Scientist: The target is a general stress protein from Burkholderiales containing an FMN-binding split barrel domain.

Target sequence: MHKSTSKDLFDLVSEFDIAMLVTHSPNGMHARPMAIARLDVGMCTTYFVTDLNSIKVDEINANPHALVTFQGARKYASVSGELSILKDRELIEGMWKEMWKVWFPNGKSDPNIAILKFTAHEGEFWDNAGMQALKYVYSAAKAYISGTRPEPDKEQHSKVVLKQGK

Starting minibinder: QLSEEIKEEIKGLKTPEELINFLIEYRKSVKAAQAKAKGVSYEEMKEATGKGEGAFPLMQNFIAMDKEFKRLQAQ

Predicted complex (target, then binder):
Amino acid sequence: MHKSTSKDLFDLVSEFDIAMLVTHSPNGMHARPMAIARLDVGMCTTYFVTDLNSIKVDEINANPHALVTFQGARKYASVSGELSILKDRELIEGMWKEMWKVWFPNGKSDPNIAILKFTAHEGEFWDNAGMQALKYVYSAAKAYISGTRPEPDKEQHSKVVLKQGK
Amino acid sequence: QLSEEIKEEIKGLKTPEELINFLIEYRKSVKAAQAKAKGVSYEEMKEATGKGEGAFPLMQNFIAMDKEFKRLQAQ
Repeated sequence: MHKSTSKDLFDLVSEFDIAMLVTHSPNGMHARPMAIARLDVGMCTTYFVTDLNSIKVDEINANPHALVTFQGARKYASVSGELSILKDRELIEGMWKEMWKVWFPNGKSDPNIAILKFTAHEGEFWDNAGMQALKYVYSAAKAYISGTRPEPDKEQHSKVVLKQGK
Repeated sequence: QLSEEIKEEIKGLKTPEELINFLIEYRKSVKAAQAKAKGVSYEEMKEATGKGEGAFPLMQNFIAMDKEFKRLQAQ
């Protein structure tokens, strides 16, 4: 049951090339879009490339808890978990994409390149293609007139408790 | 999503290195336009943007251009 739902979550998130990464700061939270470097479905892990000099690295070192969200095409996901910063050169070079020279002109050997490893603990997703039009109209009309809300289909809204180490 | 002008420029690219050079110049042009709009120098705008992250539209365009290039190479 939960393993099937976890697969559905990762199947949905695999459709995205960009995610919003939310980190803690002393005065609240910061969010920014991040290009997804790799998705490891079996380990419930998402990898991002980042610059060691960025402010988010300091934020992650202070508090590694993070939220990653995926939005687009009537599909949404919200995944909570923890970040770790990886500086392993073999890993970086193995994940390296030449397109990243746009940000790192010196290439994969740039000492400021790091990988953010996001390990998911809990996720929630909404796949509203087709059903969102029906659900939206139904919920608005029913709530306004009768105060009754239609129950979402479990395939369209699921919450997942992810069982990962660490 | 990509304009027809951009698709046509990508069609003329033969190698991944040519694509990377095109993306680098595209990023420079976007930053120059952003600097002009904000009334700051290009160097101030360039320093203000991080690496490995950036404005959402720019990242989407890079990914779309890479996908279009790969699609054309598969033809």

Colleague: All the structures and binding outcomes here are computed predictions, not measurements.

Scientist: Consider F56L, in binder helix 4. Does it raise, lower, or preserve binding?

Colleague: The starting design has no reliable placement on the target, so F56's partners are unknown. The change lowers predicted binding. The variant cannot be placed reliably either, so contacts offer no explanation, and the start remains the current lead.

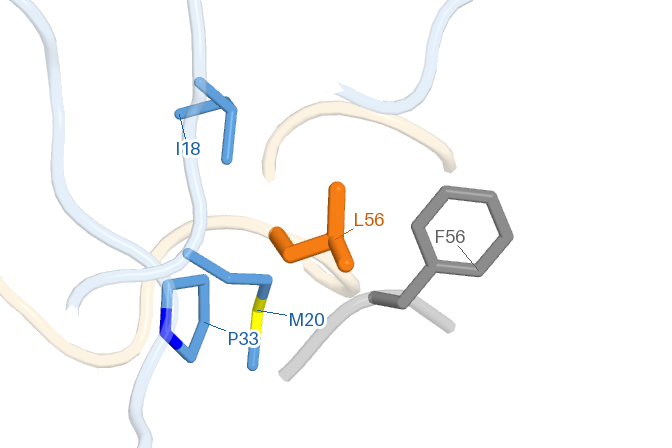
F56L near target I18, M20 and P33, with the old binder laid onto the new pose, the old side chain gray, the new one orange and target residues blue. Throughout, dashed lines are the polar contacts of just the one model drawn; a bond that most other predictions lack is treated as absent in the text.

Scientist: Is a variant with I20N in helix 2 and K67R in helix 4 worth synthesizing for tighter binding?

Colleague: No, it is predicted to bind worse. Its position on the target is still uncertain, and neither change can be blamed separately.

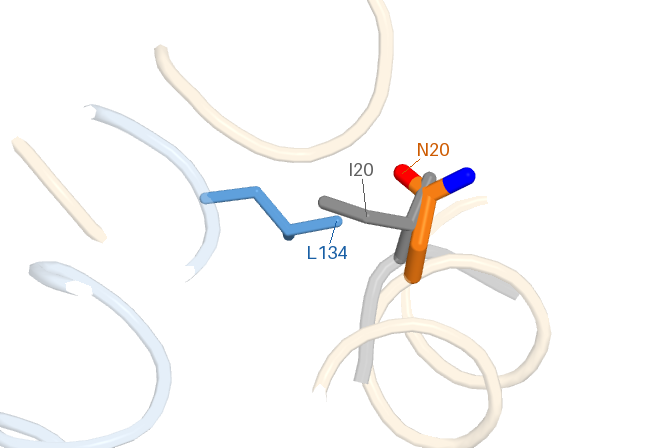
I20N near target L134, with the old binder laid onto the new pose.

Scientist: Suppose K51S in helix 3 and D66K in helix 4 were present. Would this become a poorer binder?

Colleague: No, it is modelled as about as good as before. Removing one charge and reversing another leaves the binding mode unresolved, and neither change is kept.

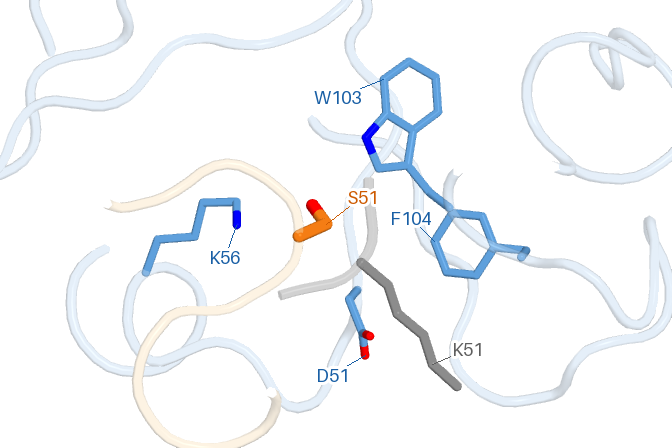
K51S with target D51, K56, W103 and F104.

Scientist: If the binder carried K51N alone, would binding get stronger?

Colleague: No, predicted binding stays about the same, again without a dependable pose. The start is still the current lead.

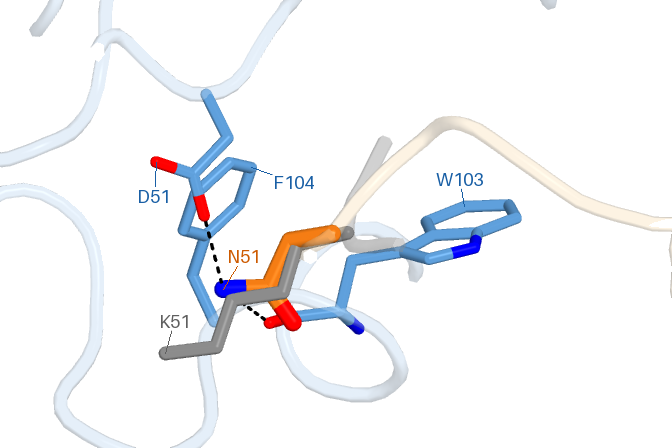
K51N with target D51, W103 and F104.

Scientist: Categorise F62L with I63F, neighbours in helix 4: affinity-enhancing, affinity-reducing, or affinity-neutral.

Colleague: Strongly affinity-enhancing in the prediction, making this the current lead. The binder now has a defined pose, with F63 nestled against target D17, I18, A35, M99 and W103, while L62 grazes target M99 and V102. A ring at 63 plausibly fills this largely hydrophobic patch, though the smaller residue at 62 may also help.

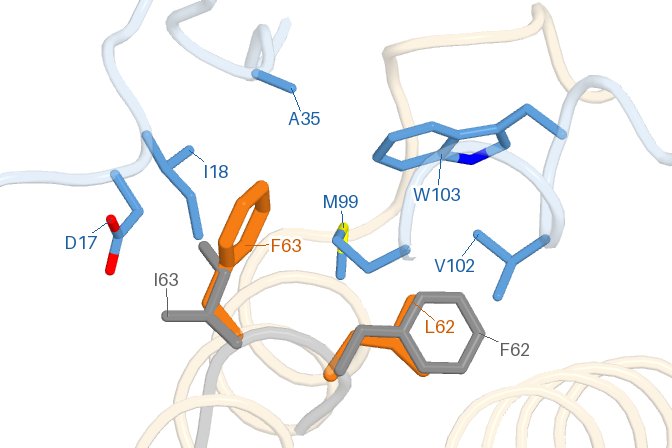
I63F and F62L with target D17, I18, A35, M99, V102 and W103.

Scientist: Binder K31, in helix 2, has no consistent target contact. How does K31I stack up against the current lead?

Colleague: Ahead on predicted binding, so it is kept. I31 has no lasting contact either, but elsewhere binder A55, F56 and L62 gain packing on target P33, M20 and W103, respectively. Binder I20 loses target E98, and binder K51 loses target D51 and W103. The benefit seems indirect, perhaps through how the helices settle.

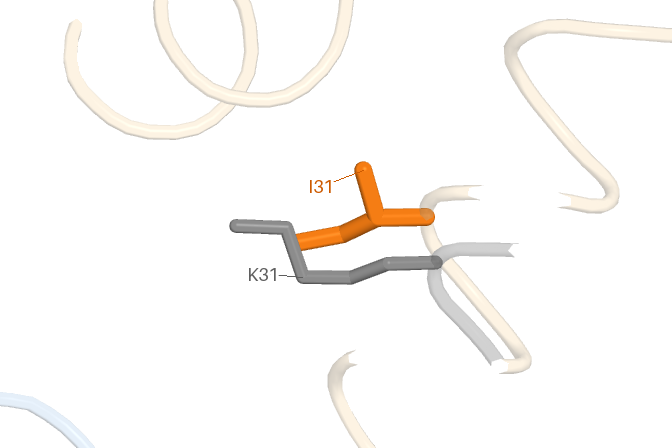
K31I, with no target residue close enough to draw.

Scientist: In helix 2, I24 rests on target K101 and V102, and R27 on target V102 and W103. Do I24D and R27L together raise, lower, or preserve binding?

Colleague: They lower predicted binding sharply and are dropped. D24 only brushes V102, while L27 keeps V102 but loses W103. The new side chains may be too short to cover this target helix, and aspartate is a poor partner for valine.

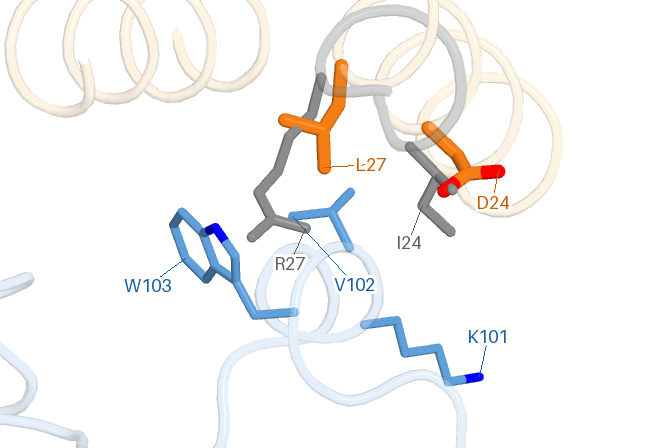
R27L and I24D with target K101, V102 and W103.

Scientist: P16, also in helix 2, has no regular target partner. Is P16Y combined with I24K worth synthesizing for tighter binding?

Colleague: Likely yes: predicted binding improves, and this becomes the current lead. Y16 lies against target E98 and M99 and hydrogen-bonds to the M99 backbone. K24 retains target V102 but gives up K101. Tyrosine's added reach is a plausible cause, although this pair does not separate the two changes.

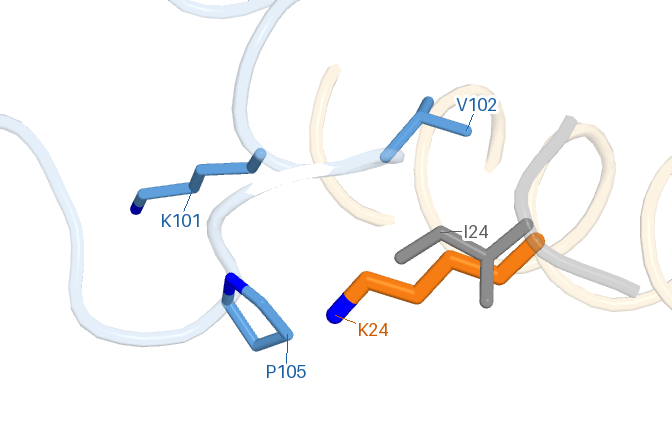
I24K with target K101, V102 and P105.

Scientist: In helix 4, A55 lightly touches target P33, and K67 forms a salt bridge with target D17. Suppose A55F and K67T were present. Would the binder be poorer?

Colleague: Yes, it is predicted to be far poorer, so neither is kept. Neither new residue holds a target contact. Binder M59 also loses target P33 and M34, and binder F63 loses target A35. The missing salt bridge and the bulk at 55 could both loosen this helix from the target's strands.

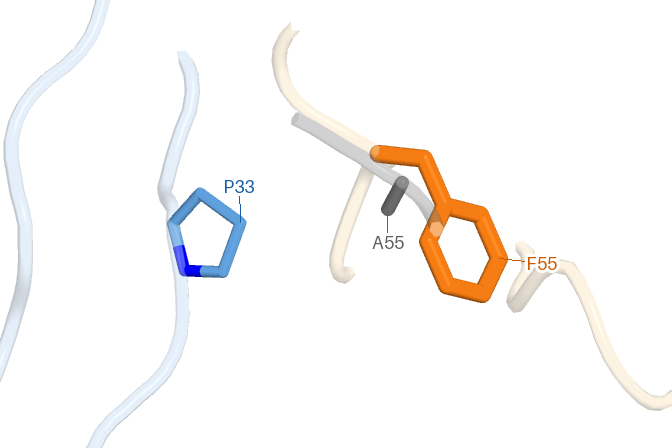
A55F with target P33.

Scientist: If Y16I replaced the tyrosine that meets target E98 and M99, would binding get stronger?

Colleague: No, it is expected to weaken, so tyrosine stays. I16 still reaches E98 but loses both the packing and the hydrogen bond with M99, probably because it is shorter and lacks a hydroxyl.

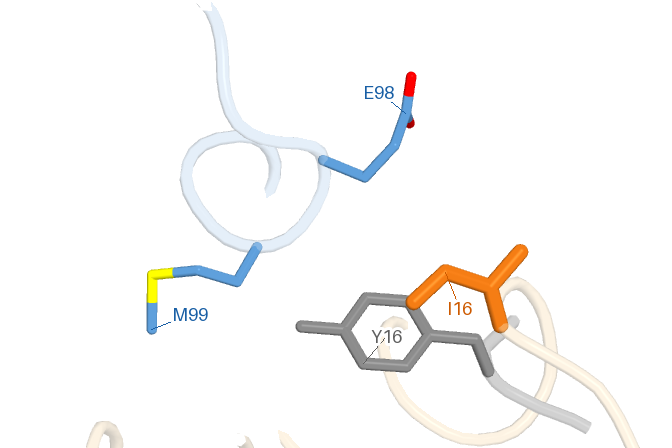
Y16I with target E98 and M99.

Scientist: Categorise Y16F, at that same site: affinity-enhancing, affinity-reducing, or affinity-neutral.

Colleague: Affinity-reducing, as modelled, and it is dropped. F16 makes no persistent target contact. The ring alone appears insufficient, suggesting that the hydroxyl helps hold tyrosine against the target.

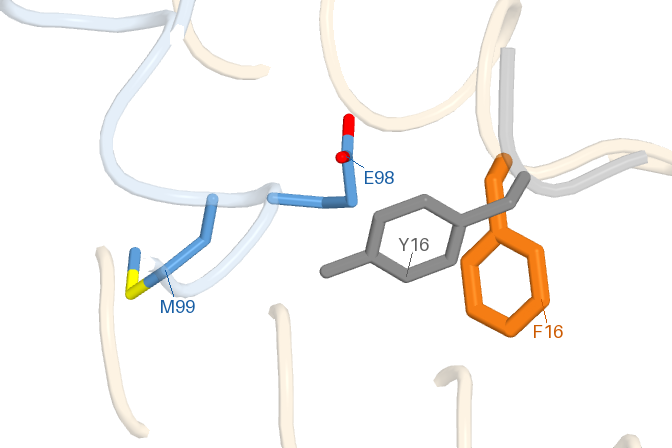
Y16F with target E98 and M99.

Scientist: K67M replaces the binder lysine paired with target D17. How does that variant compare with the current lead?

Colleague: It falls behind on predicted binding, so lysine stays. M67 only skims D17. Methionine is similarly long but uncharged, which points to the salt bridge as lysine's contribution.

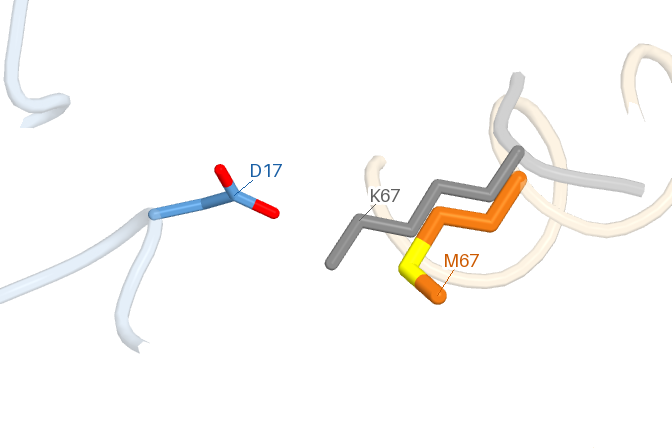
K67M with target D17.

Scientist: Binder F56 now sits against target I18, M20 and P33. Consider F56L in this setting. Does it raise, lower, or preserve binding?

Colleague: It raises predicted binding and joins the current lead. L56 keeps I18 and P33 but loses M20, so the contacts alone do not explain the gain; leucine may simply fit more comfortably. The same change was unfavourable in the starting design, so its effect depends on the surrounding sequence.

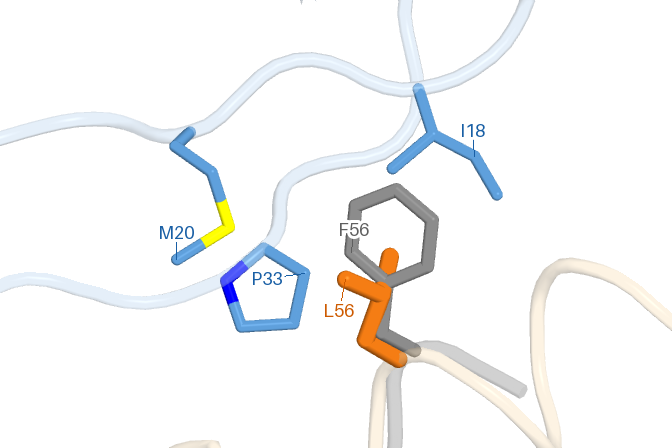
F56L with target I18, M20 and P33.

Scientist: In this lead, binder Y16 touches just target E98, and F63 touches target D17, I18, A35 and M99. Is Y16F with F63N worth synthesizing for tighter binding?

Colleague: No, it is predicted to bind far worse. F16 has no stable contact, N63 keeps only M99, and the binder shifts. Binder R27 loses target W103, binder L56 loses target I18, and binder G50 loses its backbone hydrogen bond to target S54. A small polar residue probably cannot anchor position 63, though Y16F was already unfavourable alone.

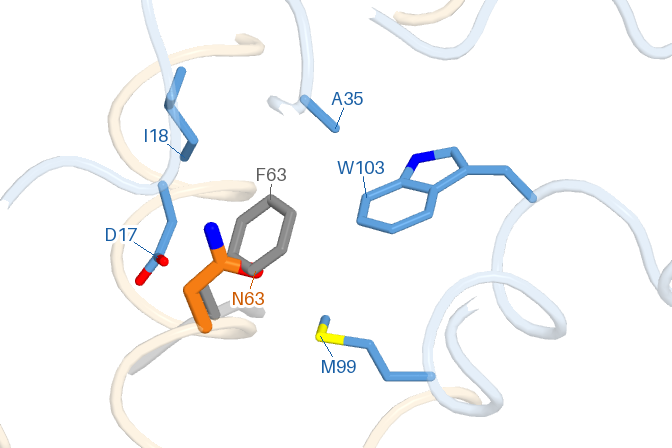
F63N with target D17, I18, A35, M99 and W103.

Scientist: Binder I20 leans on target M99, and K24 on target V102. Suppose I20L and K24R were present. Would binding be poorer?

Colleague: No, computed binding is about as good as before, and the current lead stands. L20 contacts target M99 and K101, while R24 trades the V102 packing for a hydrogen bond to the K101 backbone. Both changes conserve the side chain's character, which may explain the tolerance.

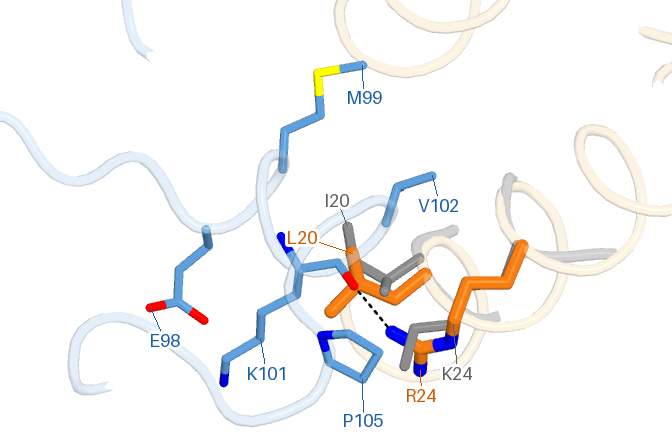
I20L and K24R with target E98, M99, K101, V102 and P105.

Scientist: Binder F63 occupies its hydrophobic patch, and K67 pairs with target D17. If the binder carried F63P and K67Q, would binding get stronger?

Colleague: No, predicted binding weakens greatly, and both are dropped. The binder no longer has a trustworthy placement. Proline removes the aromatic ring and may distort helix 4, while glutamine cannot form the salt bridge.

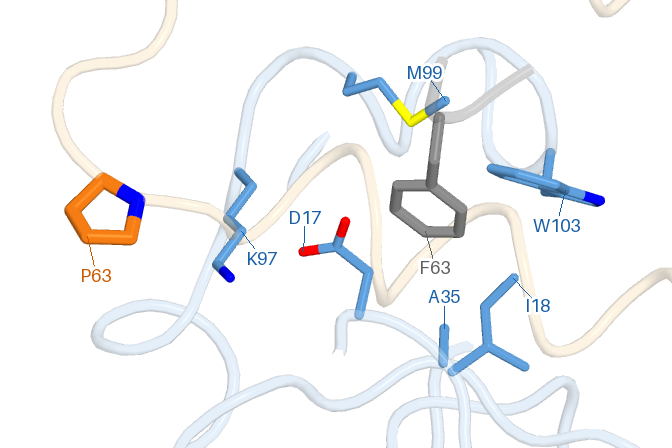
F63P near target D17, I18, A35, M99 and W103, with the variant laid onto the earlier design's pose.

Scientist: Binder L56 contacts target I18 and P33. Categorise L56E: affinity-enhancing, affinity-reducing, or affinity-neutral.

Colleague: Affinity-reducing in the prediction, so leucine stays. E56 keeps P33 but loses I18. Binder A55 gains packing on P33, but the hydrogen bond from binder G50 to target S54 disappears. A carboxylate probably suits this nonpolar surface poorly.

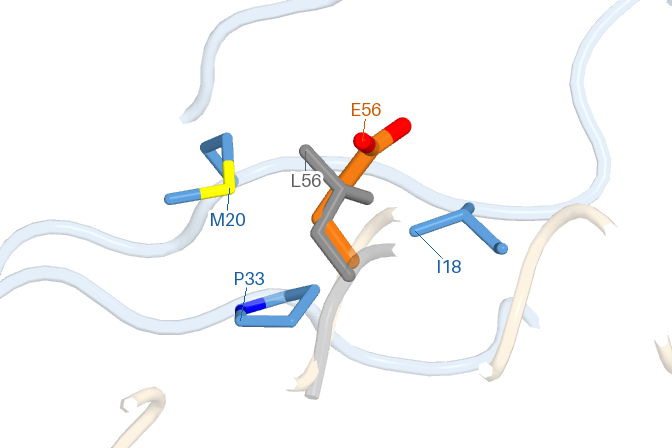
L56E with target I18, M20 and P33.

Scientist: Which design ranks best overall?

Colleague: The one carrying P16Y, I24K, K31I, F56L, F62L and I63F. It has a confidently modelled interface and is predicted to bind far better than the start.

Its sequence: QLSEEIKEEIKGLKTYEELINFLKEYRKSVIAAQAKAKGVSYEEMKEATGKGEGALPLMQNLFAMDKEFKRLQAQ

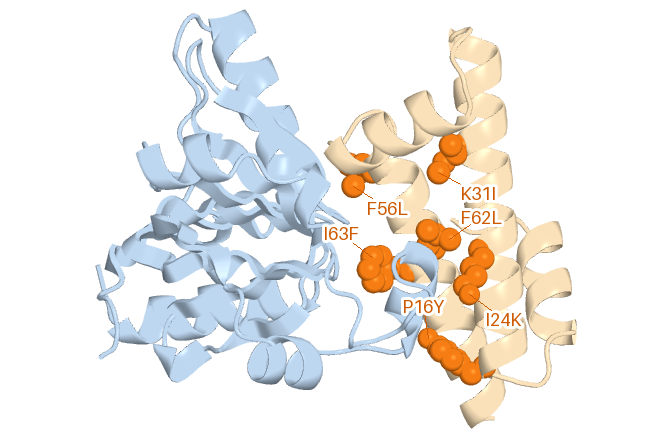
The whole final complex, with the target pale blue, the binder pale orange and side chains that differ from the start as orange spheres.

Scientist: What does this target want from a binder?

Colleague: The predictions favour a hydrophobic face on helix 4. Binder L56 and M59 cover the target's strands around I18 and P33, L62 meets target W103, and an aromatic F63 spans target I18, A35 and M99. Beside them, a positive K67 pairs with target D17.

On helix 2, they favour tyrosine at 16 against target E98, hydrophobic residues at 20 and 23 against target M99, and long side chains such as K24 and R27 over target V102 and W103. Isoleucine at binder 31 seems to help indirectly, and the backbone of binder G50 bonds to target S54.

They argue against isoleucine or phenylalanine at 16, glutamate at 56 and losing the charge at 67. Asparagine or proline at 63, phenylalanine at 55, and D24 with L27 also look unfavourable, though these appear only in paired changes.